# Nanobody designs against a Rhodoferax nucleotidyltransferase domain-containing protein

Target sequence: MKYGLPDHTVNQICAVLAQYPQVERAVLYGSRAKGNFKPGSDIDLTLHGLDLTQKLCNSIAEALDDLLLPYSIDLSVFAKLHHPELEAHIQRVGMVFFERDGRDL

Starting nanobody, numbered sequentially like the target: QVQLVESGGGLVQAGGSLRLSCAASGFTYRPLYSAWYRQAPGKEREWVAAIGYRNGAAKYADSVKGRFTISRDNAKNTVYLQMNSLKPEDTAVYYCYVESLLHYWGQGTQVTVSA

Here is the predicted structure of the unmutated complex.
């Protein structure tokens, strides 16, 4: 169990994210990062990567939807977020959900 | 605590060159990429160039392609912007940007290009 999610669920989400080399990191926030989630709480993820676009983010969201998980996944591109309150929240409780290896030979 | 320190700004005549530096420290999470932005008086902050840390790939705004070069020295945790063939339109405050867990900004360095 991680973030109140079965390990299998976390692994499925990460496997989708890994298929997109533009995704360098996914940061979890919201109730699952705070630890005050309910069983049906959303999975709030924001993506980091120099080459990420909103169009690509939408494609990733569709791929995550295709997993047919019993969760709503809220997906965004962090570089396009300009919400000081959300940034402060992420600073306090944000957790790295997925991180691509920093080496690419 | 994350710190970004820009340097290398100044006054230069059109056609001249400057090299900006941004020294970075204090990251808990590995930085993913750096960028330079600039803001002229009365204008919105605009993206200039970016460099990815994983593969060193560089990207440029159309207005600076062929004149500016972004580079990084991993050992010094420093990102550079070499600005050649400067124009009065390049006059702005230049900001270093690093993305890691959050957006991180430097305080800016003034570049002034006189006709």
């Amino acid at each position: 169990m991680k973030y109140g999610l079965p390990d299998h669920t976390v692994n499925q989400i990460c496997a989708v994210l890994a298929q997109y080399p533009q995704v360098e990191r996914a940061v979890l926030y919201g109730s699952r990062a705070k630890g005050n989630f309910k069983p049906g709480s959303d999975i709030d993820l924001t993506l980091h990567g120099l080459d990420l676009t909103q169009k690509l983010c939408n494609s990733i969201a569709e791929a995550l939807d295709d997993l047919l998980l019993p969760y709503s996944i809220d997906l965004s591109v962090f570089a396009k977020l300009h919400h000081p309150e959300l940034e402060a929240h992420i600073q306090r409780v944000g957790m790295v959900f997925f991180e691509r290896d920093g080496r690419d030979l | 605590q994350v710190q970004l320190v820009e340097s290398g700004g100044g006054l230069v005549q059109a056609g001249g060159s400057l090299r900006l530096s941004c020294a970075a420290s204090g990251f808990t999470y590995r930085p993913l990429y750096s960028a330079w932005y600039r803001q002229a008086p009365g204008k919105e902050r605009e993206w200039v160039a970016a460099i990815g840390y994983r593969n060193g790939a560089a990207k440029y705004a159309d207005s600076v392609k062929g004149r500016f070069t972004i580079s990084r020295d991993n050992a010094k945790n420093t990102v550079y912007l070499q600005m050649n063939s400067l124009k009065p339109e390049d006059t702005a405050v230049y900001y270093c940007y690093v993305e890691s867990l959050l957006h991180y900004w430097g305080q800016g360095t003034q570049v002034t290009v006189s006709a």

Every structure and outcome here is a computed prediction, and no binding has been measured.

## CDR3 and CDR1

Versus the starting design, the H103K variant is predicted to be the stronger binder. In CDR3, His103 hydrogen-bonds to the backbone of target Phe78 and Leu81 and rests against Phe78 and Ala79. Lysine keeps all of this and adds a salt bridge to target Glu87, a plausible source of the gain. Elsewhere, binder Arg30 pairs with target Asp104, while binder Leu102 leaves Phe78. This design becomes the running best.

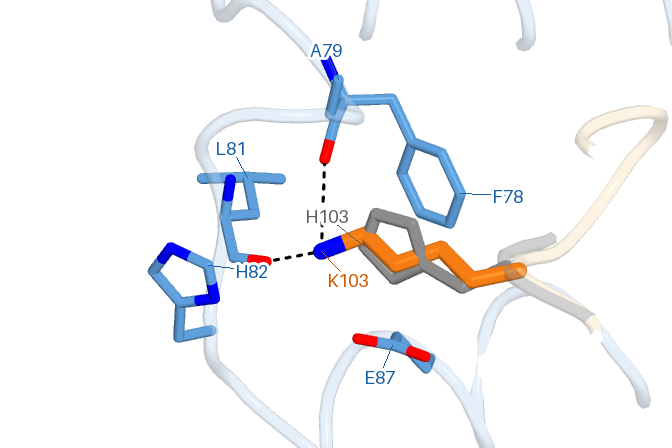
H103K beside target Phe78, Leu81 and Glu87, with the old side chain in gray, the new one in orange and target residues in blue. These views use one predicted model apiece and draw its polar contacts as dashes; the discussion ignores those that don't recur across predictions.

Y29K and S100G modify the binder together, and its predicted affinity falls sharply. Tyr29 in CDR1 lies against target Val96, and Ser100 in CDR3 makes backbone hydrogen bonds to target Arg25 and His48. The variant cannot be placed reliably on the target. Glycine may loosen the loop, or lysine may suit the valine poorly, but the effects cannot be separated. Neither change stays.

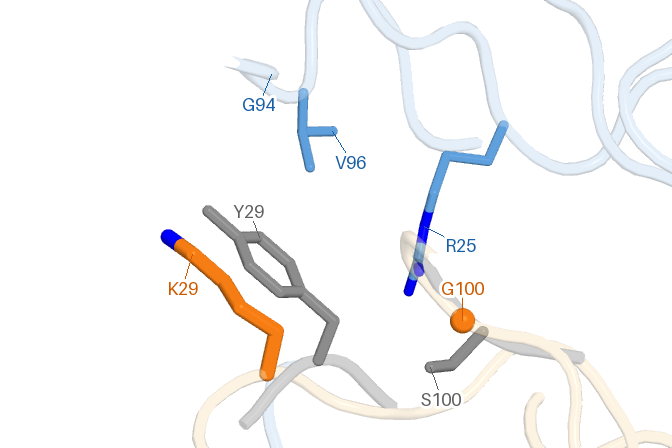
S100G and Y29K with target Arg25, Gly94 and Val96.

When introduced into this binder, Y33G and L102N greatly impair modelled binding. Tyr33 in CDR1 covers target Gly49 and Leu50, while Leu102 sits against target Glu87, Ile90 and Gln91. Removing the ring and making the leucine polar probably costs packing in two places, and no dependable binding pose emerges. Both are dropped.

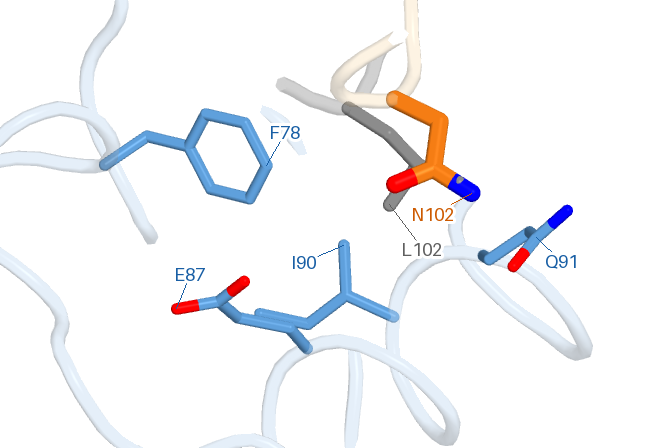
L102N with target Glu87, Ile90 and Gln91.

## Around target Leu50 and Arg25

Assessed for binding, the Y29H and A57R variant is predicted to hold the target more strongly than the running best. Ala57 in CDR2 only grazes target Leu50, whereas arginine reaches target Asp51 and forms a salt bridge. His29 gives up the tyrosine's packing, merely brushing target Arg25 and Val96. The new charge pair is the likelier explanation, though neither change is tested alone. Both carry forward.

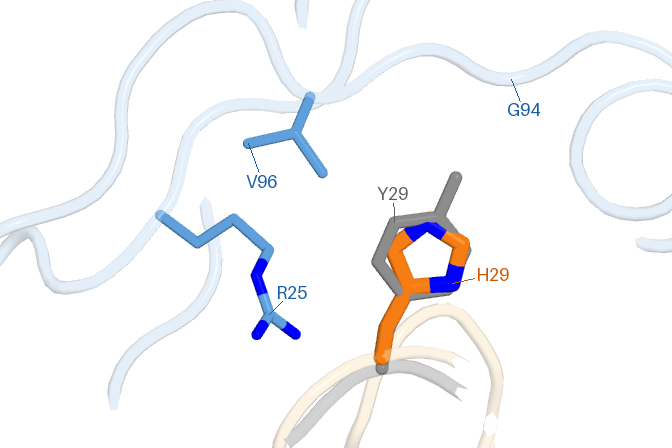
Y29H with target Arg25, Gly94 and Val96.

Quick pass on Y33N with A50G: the pair seems to hurt predicted binding badly. Tyr33 packs against target Gly49 and Leu50, and Ala50 in CDR2 against that same leucine. Their smaller replacements hardly reach these residues, which probably leaves the hydrophobic leucine poorly covered. Links to the target's tail also vanish: binder Arg30 and Arg72 lose salt bridges to Asp104, and binder Tyr53 loses a backbone hydrogen bond to Leu105. The running best stands.

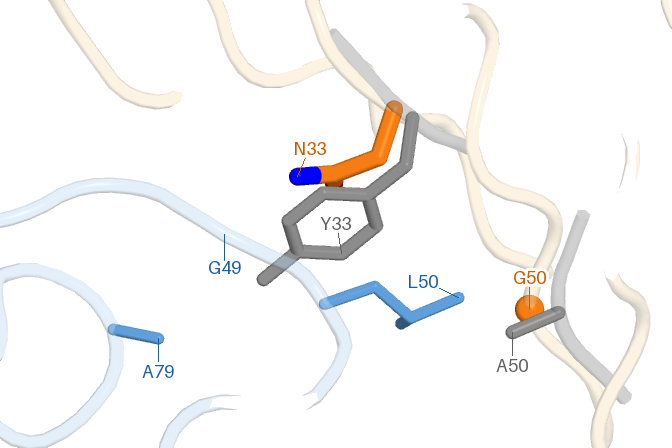
Y33N and A50G with target Gly49, Leu50 and Ala79.

Swapping in A50R and L102N is expected to leave a much weaker binder. No trustworthy pose is found. Arginine may be too bulky where alanine meets target Leu50, and asparagine may replace leucine poorly beside target Ile90. L102N has now appeared in two much weaker designs, but never alone. Neither change is kept.

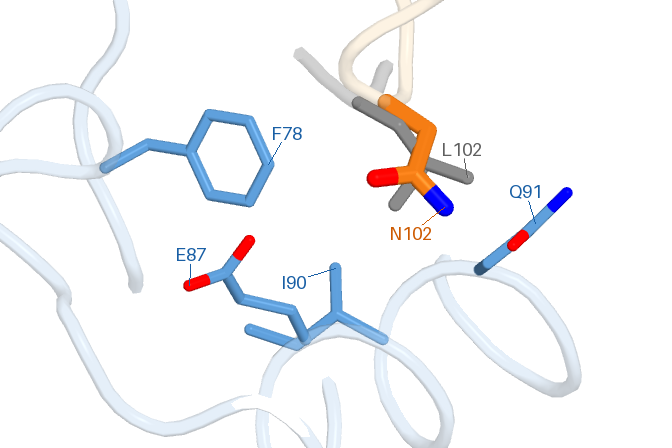
L102N shown against target Phe78, Glu87, Ile90 and Gln91.

Versus the running best, the L32A variant is predicted to be by far the weaker binder. Leu32 in CDR1 lies against target Glu24, Arg25 and His48, polar residues that still offer carbon surface for packing. With alanine, the binder has no reliable position on the target. This single change suggests that the site needs nonpolar bulk, and leucine stays.

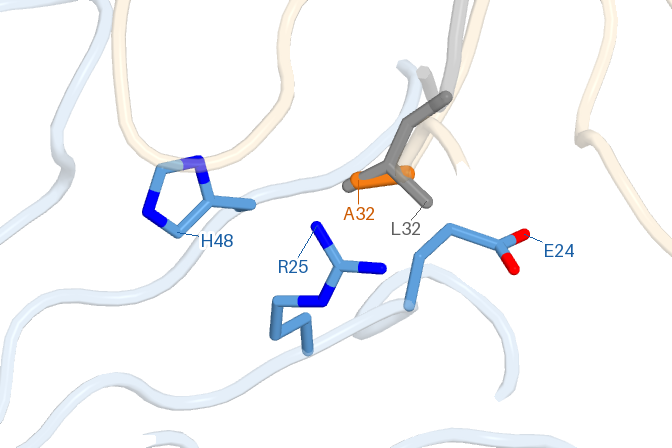
L32A with target Glu24, Arg25 and His48.

With K59N, the binder's computed affinity falls. Lys59 in CDR2 lays its chain against target Leu50 and forms a salt bridge with Asp51. Asparagine, shorter and neutral, scarcely contacts either, so length and charge probably both matter. The links from binder Arg30 to target Asp104 and binder Tyr53 to target Leu105 also disappear. Lysine is retained.

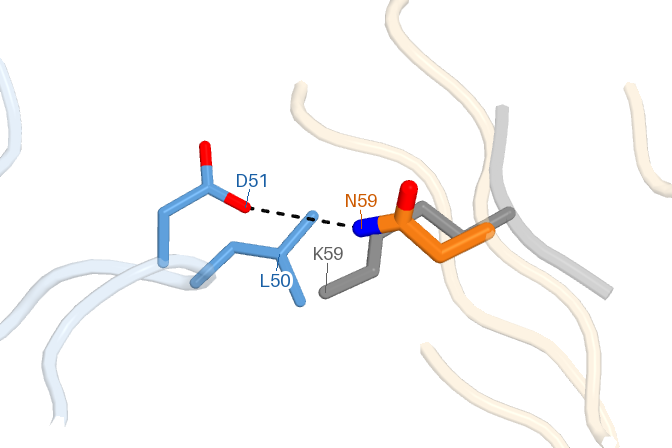
K59N with target Leu50 and Asp51.

## CDR1 and CDR3 along the target's strands and helices

Introduced together, P31N and S100P severely impair predicted binding. Pro31 in CDR1 has no lasting contact with the target, although its rigidity may shape the loop. Proline at 100 removes a backbone NH and restricts the chain where Ser100 bonds to target Arg25 and His48. Either change could explain why no convincing pose is found, and both are discarded.

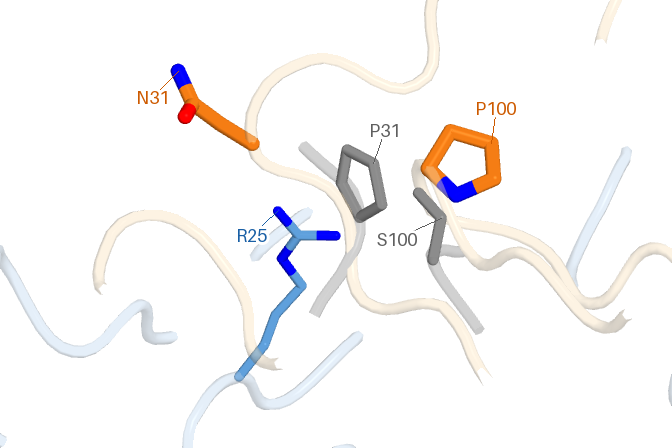
S100P and P31N with target Arg25.

The K103H variant is predicted to bind about as strongly as the running best. Restoring histidine loses the salt bridge to target Glu87 and the hydrogen bond to the Phe78 backbone, but keeps the bond to Leu81 and the packing on Phe78 and Ala79. Binder Leu102 regains Phe78, perhaps in compensation. Lysine stays, though its earlier advantage looks modest or dependent on the rest of the binder.

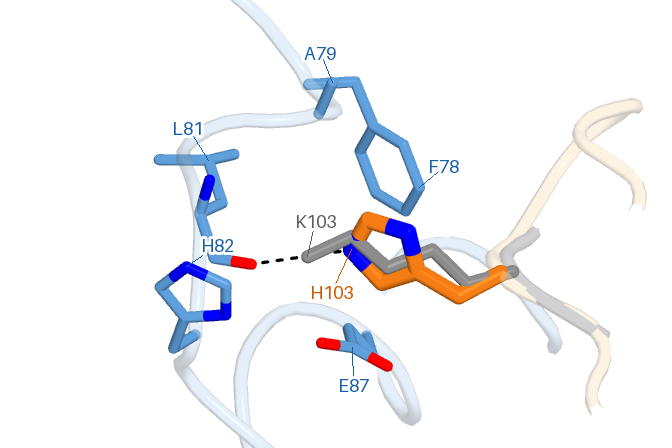
K103H with target Phe78, Leu81 and Glu87.

Quick pass on P31K with Y33A: modelled binding seems to suffer heavily. Alanine removes the ring covering target Gly49 and Leu50, lysine replaces a proline that may brace CDR1, and the binder finds no reliable pose. Every design that shrinks Tyr33 has fared much worse, though always with a second change. Neither is adopted.

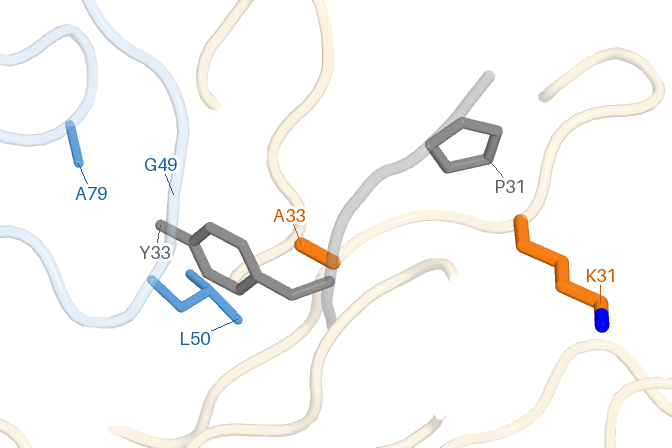
Y33A and P31K with target Gly49, Leu50 and Ala79.

Swapping in H29F and R30W leaves a far weaker binder in the prediction. His29 has little contact to lose. Arg30, although near the like charge of target Arg25, makes a backbone hydrogen bond to it and salt bridges to target Glu99 and Asp104. Tryptophan cannot form those bridges, which may be why the complex cannot be modelled with confidence, though Phe29 could contribute. The running best is unchanged.

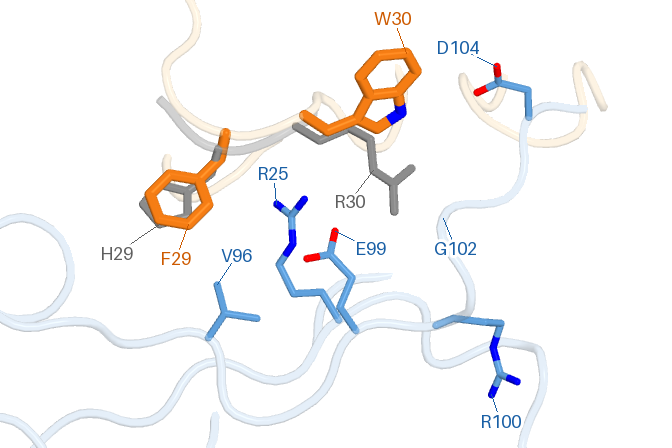
R30W and H29F with target Arg25, Val96, Glu99 and Asp104.

## CDR3 between target His48 and Val96

Versus the running best, the E99D and L101F variant is probably the stronger binder, by prediction. Binder Asp99 keeps the glutamate's hydrogen bond to target His48 and packs against that histidine instead of Phe78. Leu101 touches target Val27 and Ile90, while phenylalanine spreads over Val27, Gly94 and Val96. The broader ring may suit this nonpolar patch, although credit belongs to the pair. Binder Tyr53 loses its bond to target Leu105, and binder Leu102 its contact with target Glu87. Both changes carry forward.

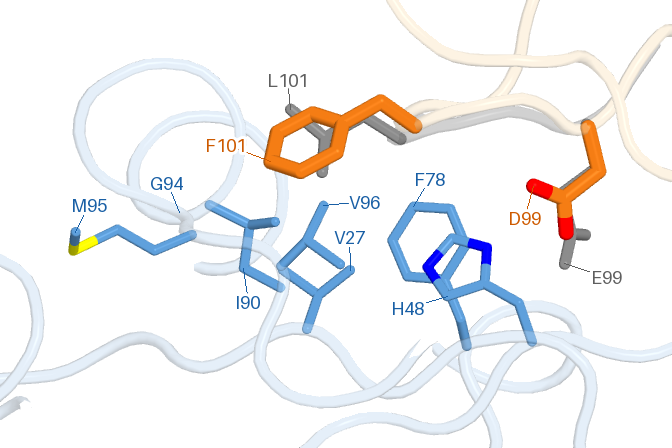
L101F and E99D with target Val27, His48, Gly94 and Val96.

Y33F and F101Y go in together, and the expected affinity falls. Phe33 still covers target Gly49 and Leu50. Tyr101 keeps the ring's packing and adds hydrogen bonds to the backbone of target Gly94 and Met95, while binder Asp99 stops packing on target His48. The contacts do not clearly explain the decline; burying a hydroxyl may cost more than its bonds repay. Neither change stays.

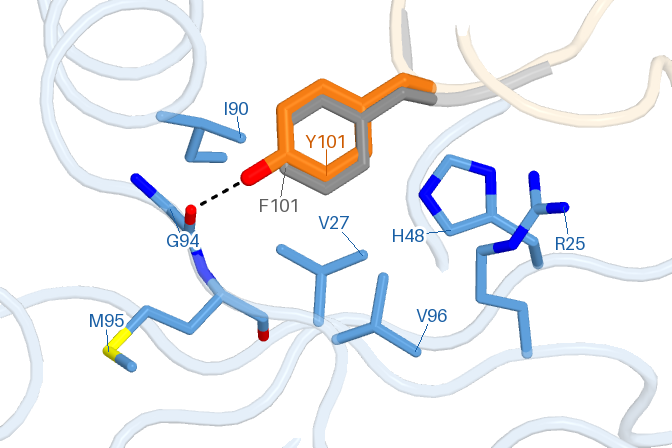
F101Y with target Val27, Gly94, Met95 and Val96.

## CDR2 and CDR1 near target Glu24

When introduced into this binder, R54Y impairs predicted binding. Arg54 in CDR2 hydrogen-bonds to the backbone of target Pro21 and lies against target Arg100 despite their like charges. Tyrosine trades these contacts for packing on target Leu105, and binder Arg30 leaves target Gly102. The lost contacts apparently outweigh any relief from repulsion, so arginine remains.

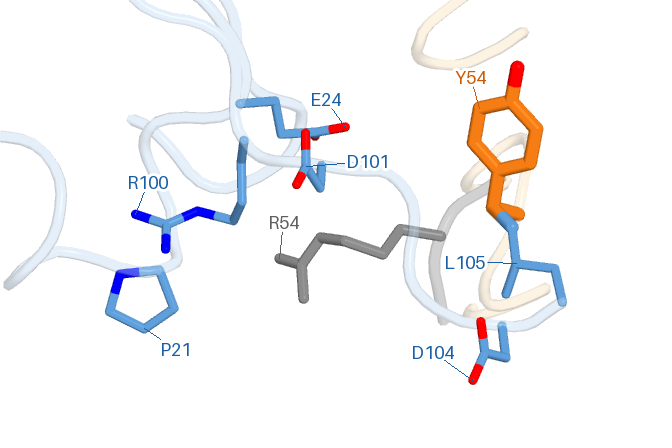
R54Y with target Pro21, Arg100 and Leu105.

The L32I and G52L variant is computed to bind more strongly than the running best. Ile32 preserves the leucine's contacts with target Glu24, Arg25 and His48. Gly52 in CDR2 only skims target Leu50, whereas leucine packs against both Leu50 and Glu24, plausibly filling a gap. Binder Arg54 also gains a salt bridge to Glu24, while binder Arg30 loses contact with target Gly102. The changes are not tested apart, and both are kept.

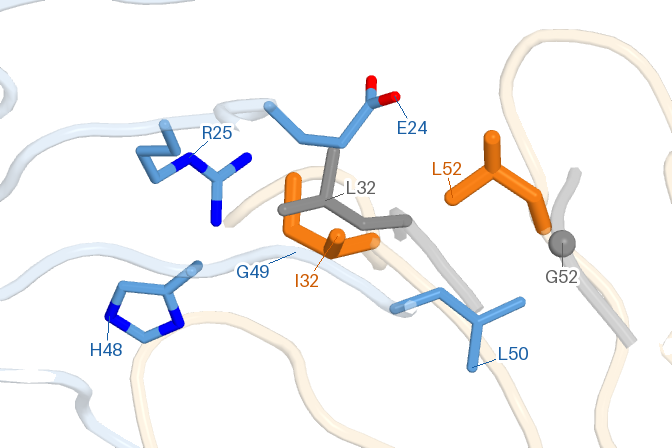
L32I and G52L with target Glu24, Arg25, His48 and Leu50.

## What the target wants

The best design overall carries Y29H, L32I, G52L, A57R, E99D, L101F and H103K. It is predicted to bind far better than the starting design, with a confidently modelled interface.

Final sequence: QVQLVESGGGLVQAGGSLRLSCAASGFTHRPIYSAWYRQAPGKEREWVAAILYRNGRAKYADSVKGRFTISRDNAKNTVYLQMNSLKPEDTAVYYCYVDSFLKYWGQGTQVTVSA

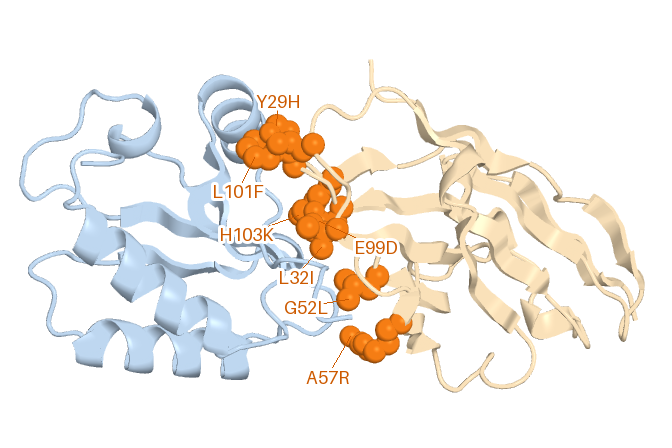
The final complex, with the target in pale blue, the binder in pale orange and side chains that differ from the start as orange spheres.

The predictions favor close packing around target Leu50, supplied by binder Tyr33, Ala50 and Leu52, with leucine or isoleucine at 32 against target Glu24, Arg25 and His48. Around this core they favor long, positive side chains: binder Arg57 and Lys59 for target Asp51, and binder Arg54 for target Glu24.

In CDR3, they favor an acidic residue at 99 and serine at 100, bonding to target His48 and, through the serine's backbone, Arg25. Phenylalanine at 101 covers target Val27, Ile90, Gly94 and Val96, and leucine at 102 meets target Glu87 and Gln91. Lysine or histidine at 103 reaches the backbone of target Leu81.

The clearest changes to avoid, each predicted to weaken binding alone, are alanine at binder position 32, asparagine at 59 and tyrosine at 54. Paired changes also argue, less directly, against shrinking Tyr33, making Leu102 polar, or replacing Arg30, Pro31, Ala50 or Ser100. Extra hydrogen bonds, as with Tyr101, do not guarantee better predicted binding.